# Designing a minibinder against an Acidobacteriota four-helix bundle protein

How can a binder grip a helical surface where small hydrocarbon side chains lie among long, charged ones? Burying the hydrocarbon is generally useful, but the neighboring charges need water or a polar partner. A site on a four-helix bundle protein from Acidobacteriota posed this problem to a 94-residue minibinder.

Target sequence: MAAPELLERTHVFALAVLRFCRRLPHSPEAREAAAQLRRAANSVRSNYRAARRGRSRAEFQAKLGIVFEEADECAGWLEYLRDGNIRHDPALVEEARALARIFAKAVKTTRANTIRLRNLPSS

Starting binder sequence: DPYLNVFRGSLADQRAELVRIEAAGRSGALSPDGRRAALEDLVSEAENVLEAMKLVLDRIRAETGDDLDDPEYQRYAALRDEVRALLARVRAAV

Folding the sequences together gives this model.
């Protein structure tokens, strides 16, 4: 997935989550899940955008770590709502999982490159 | 096209929200301050949709060499214009 496509993809994901949250019932557990989902989805969008604007490898890696964690949290809340029979959107669950996998891989790749460079023998 | 359904759904939801805010303001269920706050939130939501749509439209233009007659471009551009019209209505109501 090219980087510009991920920028739009994370924005669209956040919009889809907001739409999903509007359709949740007003029970206390659903309202709490909605608040956490909205926060996490916006964090995916904003931190990926910030990662694209970062000026250092360390900042980029740190922001990607946050994006991964927040995408994974989105998947967790969506699955919680599904498993609790509150509301299920299978396409949105799959998208949250897909984003989490993409960013987990990106974090591992960036981390492996940093460790390799640090561990290279001095000439 | 999965993005189109998200944008259409967002527009439909925002149109319905504007109707609800205006009705609640007329009935007194929302105070003038509450109405203003709800309209300002709706401005922000429409602006977020337009930001996402700009990213998609820019990508289509780059891929097609600025072919504004491209059918995919035209579908998203028409929808963007509807969101722009909604945003203008919401701003005028604030």

All structures and effects on binding described here came from computation, not experiment.

At the start, Tyr3, Val6 and Phe7 of the binder's first helix covered target Val12, Leu15 and Ala16. Its second helix ran along target Leu7, Glu8, His11 and Leu15, and binder carboxylates paired with the surrounding arginines. Each design was made from, and compared with, the best one so far, called the template. Substitutions always refer to the binder.

## 1. Positions 7, 49, 51 and 52

Phe7 to Ile, Val49 to Ala, Glu51 to Tyr and Ala52 to Pro were together computed to be strongly unfavorable. No reliable pose emerged. The original residues had contacted target Val12, Leu15, His11 and Arg49. Proline may have disrupted the second helix, but its effect could not be separated from the others.

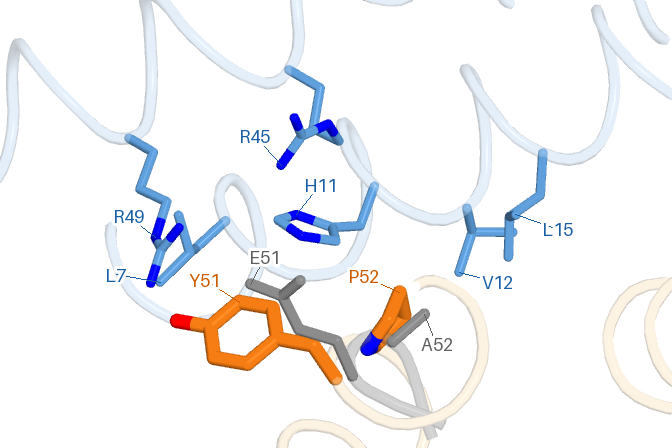
Glu51 to Tyr and Ala52 to Pro, laid onto the template's pose near target His11, Leu15 and Arg49, with old side chains gray, new ones orange and target residues blue. These views use one predicted model apiece and draw its polar contacts as dashes; some don't hold up in repeat predictions, and the text doesn't count them.

## 2. Position 59

With Arg59 to Pro, the modelled interface deteriorated sharply. Arg59, in the second helix, had lain against target Glu8 and formed a salt bridge with it. Proline offers neither a charge nor a backbone NH for the helix, and either loss could explain why the binder was no longer confidently placed.

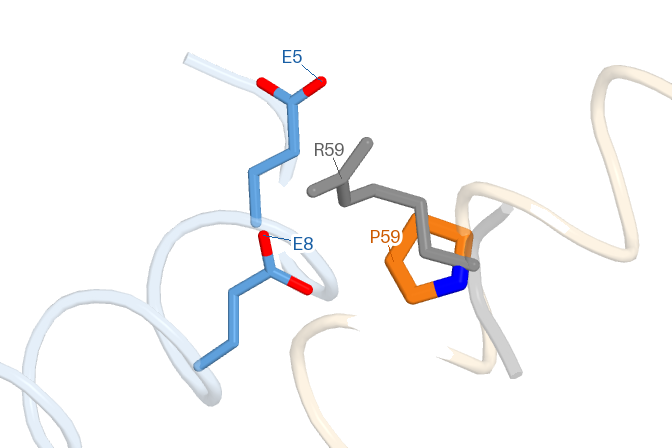
Arg59 to Pro, overlaid on the template's pose beside target Glu5 and Glu8.

## 3. Position 63

Glu63 to His was computed to be about neutral. Neither side chain at this second-helix position touched the target consistently. Binder Glu51 lost its hydrogen bond to target His11 without evident cost, and the starting design remained the template.

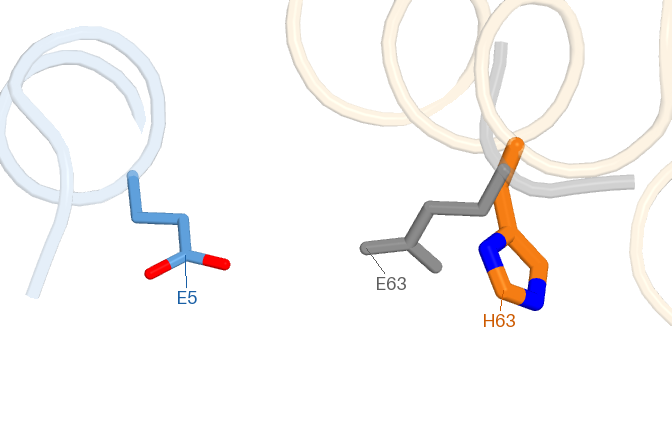
Glu63 to His, with target Glu5.

## 4. Position 56

Val56 to Asn made the design far less likely to bind, by the model. Valine had rested against target Glu8, whereas the variant had no dependable pose. Asparagine's polar amide was probably a poor replacement for hydrocarbon packing in the second helix.

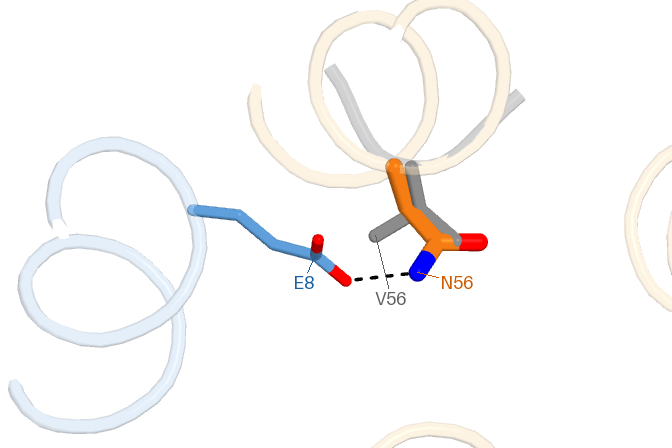
Val56 to Asn, next to target Glu8.

## 5. Position 10

Ser10 to Gly was computed to be highly unfavorable. Serine had only grazed target Leu15 and Arg19, so lost contacts hardly explained why the pose became uncertain. Glycine's flexibility may have destabilized the first helix.

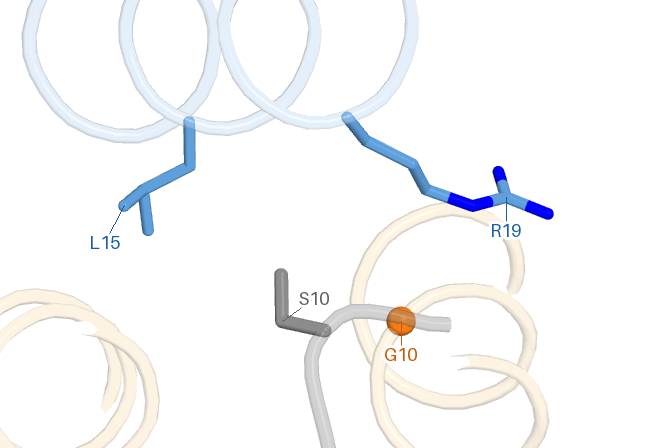
Ser10 to Gly, near target Leu15 and Arg19.

## 6. Position 6

Val6 to Leu improved the modelled interface and gave a new template. Leucine kept valine's contacts with target Val12, Leu15 and Ala16 and also reached Arg19. Its extra length presumably covered the patch better, even though binder Phe7 lost touch with target Val12, and binder Ala52 with target His11.

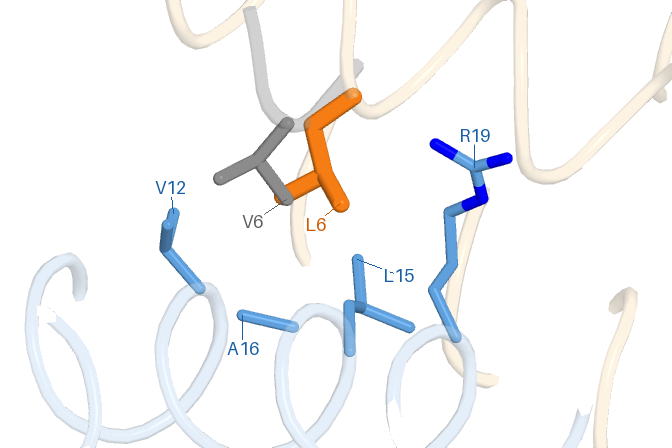
Val6 to Leu, with target Val12, Leu15, Ala16 and Arg19.

## 7. Position 7

Phe7 to Leu left predicted binding about the same. The ring had packed against target Leu15, while leucine only brushed Val12. Because the binder also adopted a different pose, this was weak evidence that the side chains were interchangeable. The template kept Phe7.

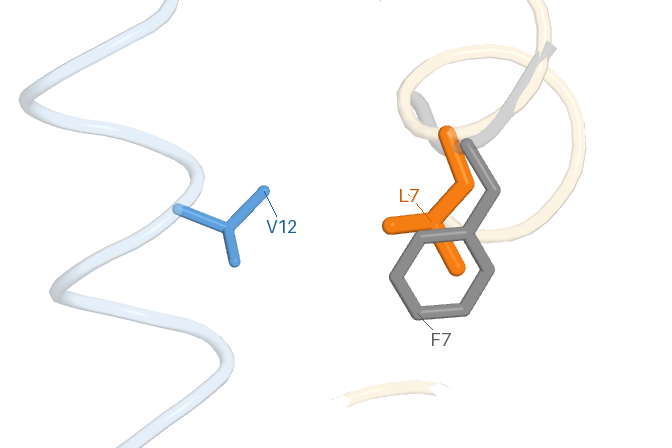
Phe7 to Leu near target Val12, with the old binder laid onto the new pose.

## 8. Position 48

Asn48 to Phe was computed to be favorable and was carried forward. From the second helix, asparagine had barely reached target Leu15, Asn42 and Arg45. Phenylalanine packed against His11, Ala14, Leu15 and Arg45, with a backbone hydrogen bond to His11, so the ring seemed to fill an underused space. Binder Ala52 regained contact with target His11, while binder Glu51 lost its hydrogen bond there.

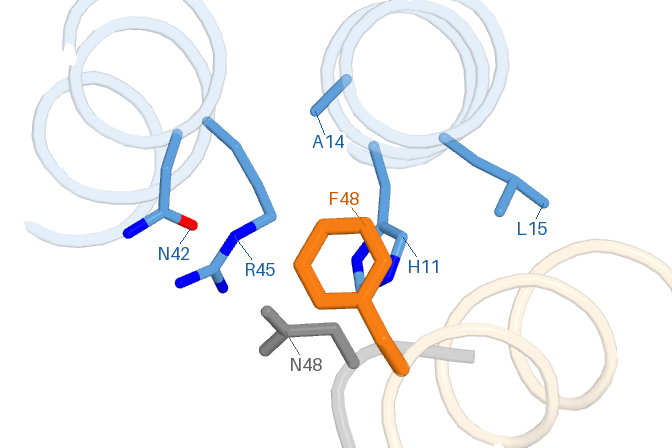
Asn48 to Phe, among target His11, Ala14, Leu15, Asn42 and Arg45.

## 9. Positions 17, 51, 55 and 59

Combining Glu17 to Asp, Glu51 to Leu, Leu55 to Met and Arg59 to Ala made the modelled interface deteriorate severely. No credible pose remained. Glu17 and Arg59 had formed salt bridges with target Arg22 and Glu8, and Glu51 and Leu55 had packed on target His11. Both ends of the site were disturbed, leaving the cause unresolved.

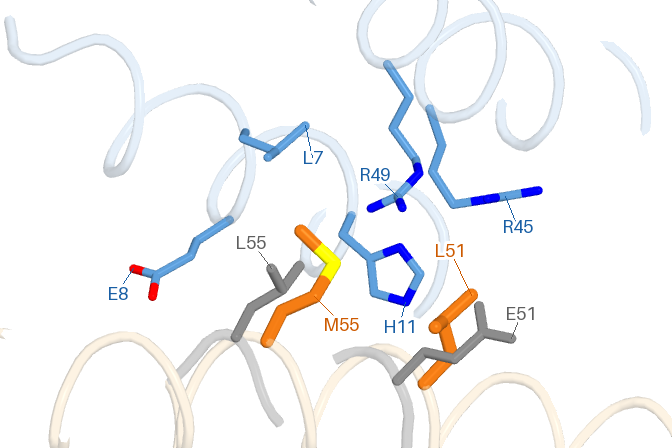
Leu55 to Met and Glu51 to Leu, near target Leu7, Glu8, His11, Arg45 and Arg49.

## 10. Position 89

Arg89 to Ala made no appreciable computed difference and was not kept. This third-helix position had no steady target contact before or after.

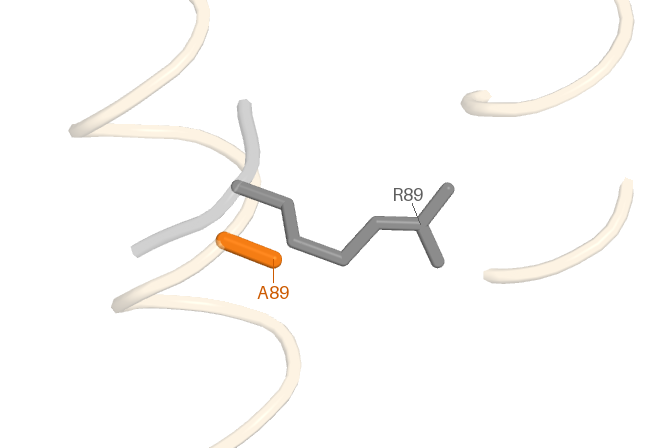
Arg89 to Ala, with no target residue close enough to draw.

## 11. Position 17

After Glu17 to Tyr, the design was less likely to bind, by the model. The first-helix salt bridge to target Arg22 gave way to a glancing contact. Binder Glu45 gained packing against target Leu18, which apparently did not compensate.

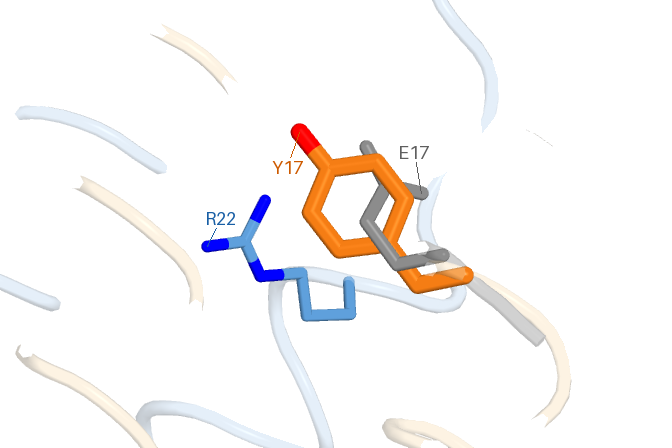
Glu17 to Tyr, beside target Arg22.

## 12. Position 48

Phe48 to Ala was computed to be unfavorable. The ring's packing on target His11, Ala14, Leu15 and Arg45 shrank to a faint touch on Leu15. Neighbors adjusted, with binder Glu51 pairing with target Arg45 and binder Leu55 reaching target Leu7, but the result supported a need for bulk here.

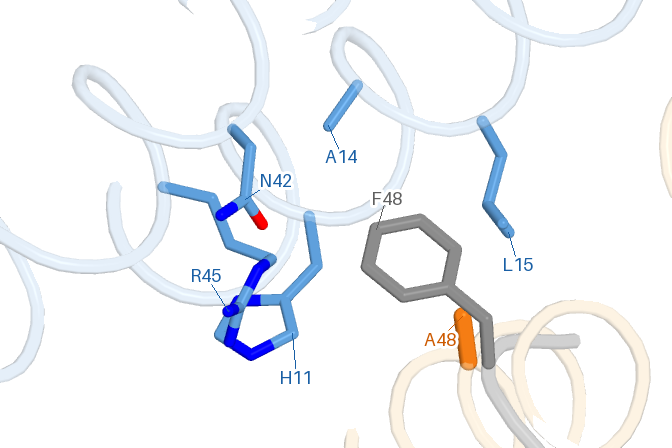
Phe48 to Ala, among target His11, Ala14, Leu15, Asn42 and Arg45.

## 13. Position 17

Glu17 to Arg left the modelled interface essentially level, and Glu17 stayed. A salt bridge had been replaced by a positive charge close to target Arg22, so the contacts did not explain this tolerance. Losing the bridge therefore could not alone account for tyrosine's cost; perhaps this position suits flexible, well-hydrated side chains.

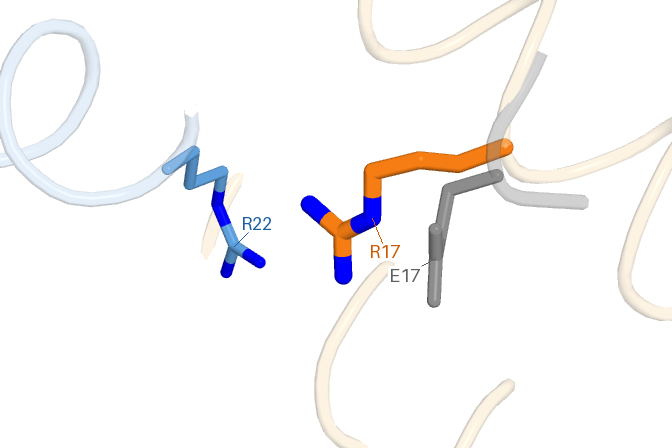
Glu17 to Arg, beside target Arg22.

## 14. Positions 6, 9, 36 and 48

Leu6 to Tyr, Gly9 to Ser, Arg36 to Glu and Phe48 to Asp jointly made binding far less likely, by the model. The pose could not be settled. Gly9 and Arg36 had made little or no contact, whereas Leu6 and Phe48 had both covered target Leu15. Polar groups on that hydrophobic surface were a plausible, though untested, cause.

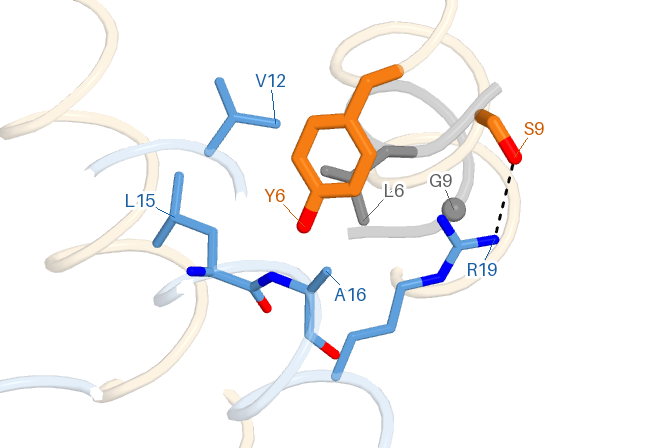
Leu6 to Tyr and Gly9 to Ser, with target Val12, Leu15, Ala16 and Arg19.

## 15. Positions 9, 45, 49 and 59

The set Gly9 to Tyr, Glu45 to Leu, Val49 to Trp and Arg59 to Lys was computed to be very unfavorable. It yielded no trustworthy pose. Large rings may have crowded the places where Gly9 had skimmed target Arg19 and Val49 had met target Leu15. The residues bridging to target Arg22 and Glu8 had also changed.

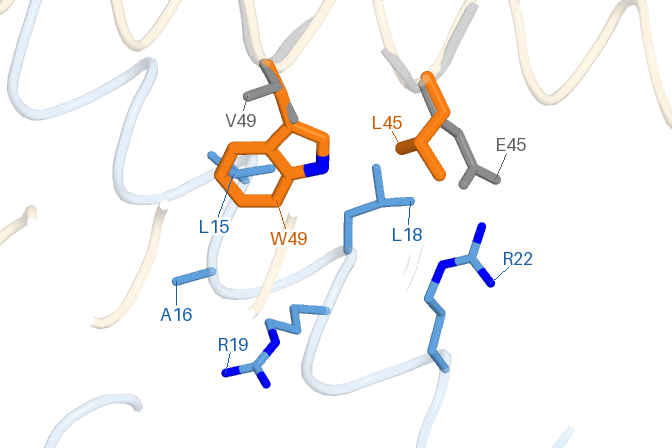
Val49 to Trp and Glu45 to Leu, overlaid on the template's pose near target Leu15, Leu18, Arg19 and Arg22.

## 16. Positions 3, 42, 48 and 51

With Tyr3 to Ile, Leu42 to Met, Phe48 to Ile and Glu51 to Arg, the modelled interface deteriorated greatly. The binder's placement became uncertain. Tyr3 had hydrogen-bonded to target Glu8, Phe48 and Glu51 had packed on target His11, and Leu42 had scarcely touched the target. Losing both rings and adding positive charge near target Arg45 and Arg49 could each have contributed.

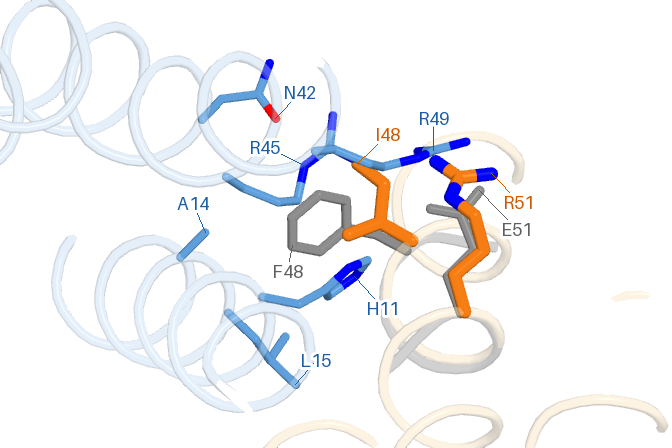
Phe48 to Ile and Glu51 to Arg, overlaid on the template's pose near target His11, Leu15, Arg45 and Arg49.

## 17. Positions 10, 35, 52 and 53

Ser10 to Ala, Arg35 to Tyr, Ala52 to Val and Met53 to Leu together improved the modelled interface, and all were retained. Ala10 packed against target Arg19, which serine had only grazed, and Val52 reached target Val12 as well as His11. Positions 35 and 53 still made no steady contact.

Binder Glu51 gained a hydrogen bond to target His11 and a salt bridge to Arg45. Meanwhile, binder Phe48 let go of target His11, and binder Val49 of target Leu15. Closer packing at positions 10 and 52 was a reasonable explanation, but no substitution was tested alone.

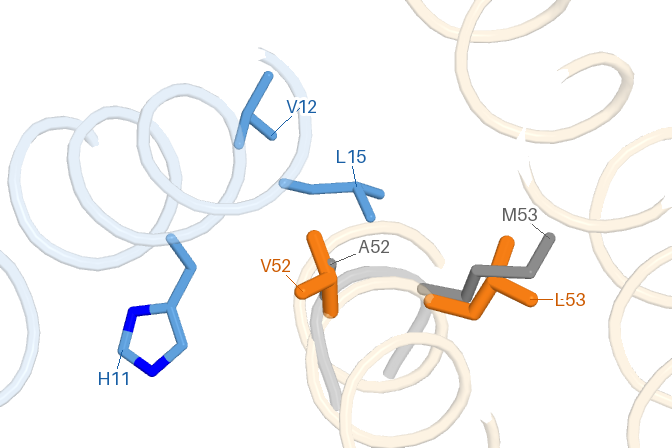
Ala52 to Val and Met53 to Leu, with target His11, Val12 and Leu15.

## What the predictions favor

Design 17 was the best overall, with a confidently modelled interface and far better predicted binding than the start. It carried Leu6, Ala10, Tyr35, Phe48, Val52 and Leu53.

Final binder sequence: DPYLNLFRGALADQRAELVRIEAAGRSGALSPDGYRAALEDLVSEAEFVLEVLKLVLDRIRAETGDDLDDPEYQRYAALRDEVRALLARVRAAV

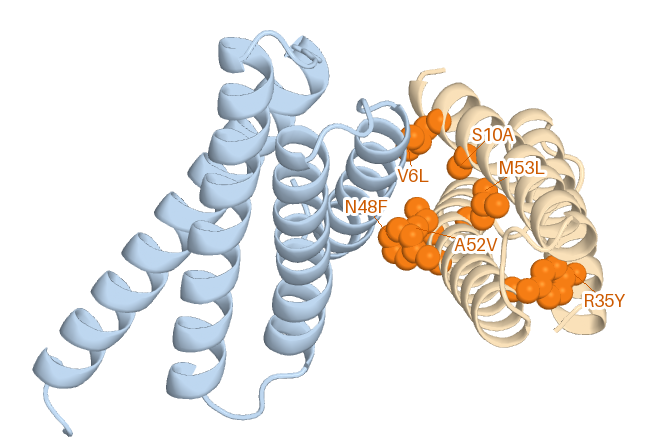
The final complex, with the target pale blue, the binder pale orange and side chains that differ from the start as orange spheres.

The predictions favored hydrophobic cover around target Leu15. The clearest evidence was for leucine at binder position 6, reaching Ala16 and Arg19, and phenylalanine at 48, against Ala14 and Arg45. Binder Tyr3, Phe7, Leu55 and Val56 extended the packing. Small nonpolar residues at 10 and 52 were favored as part of a group.

Around this center, the modelled binder matched the target's charges: Asp13 with target Arg19, Glu17 and Glu45 with Arg22, Glu51 with Arg45 and Arg49, and Arg59 with Glu8. Not every pair was essential, since position 17 tolerated arginine.

The predictions argued against glycine at 10, tyrosine at 17, alanine at 48, asparagine at 56 and proline at 59. They favored filling the space around the target's hydrophobic patch while preserving both contacting helices.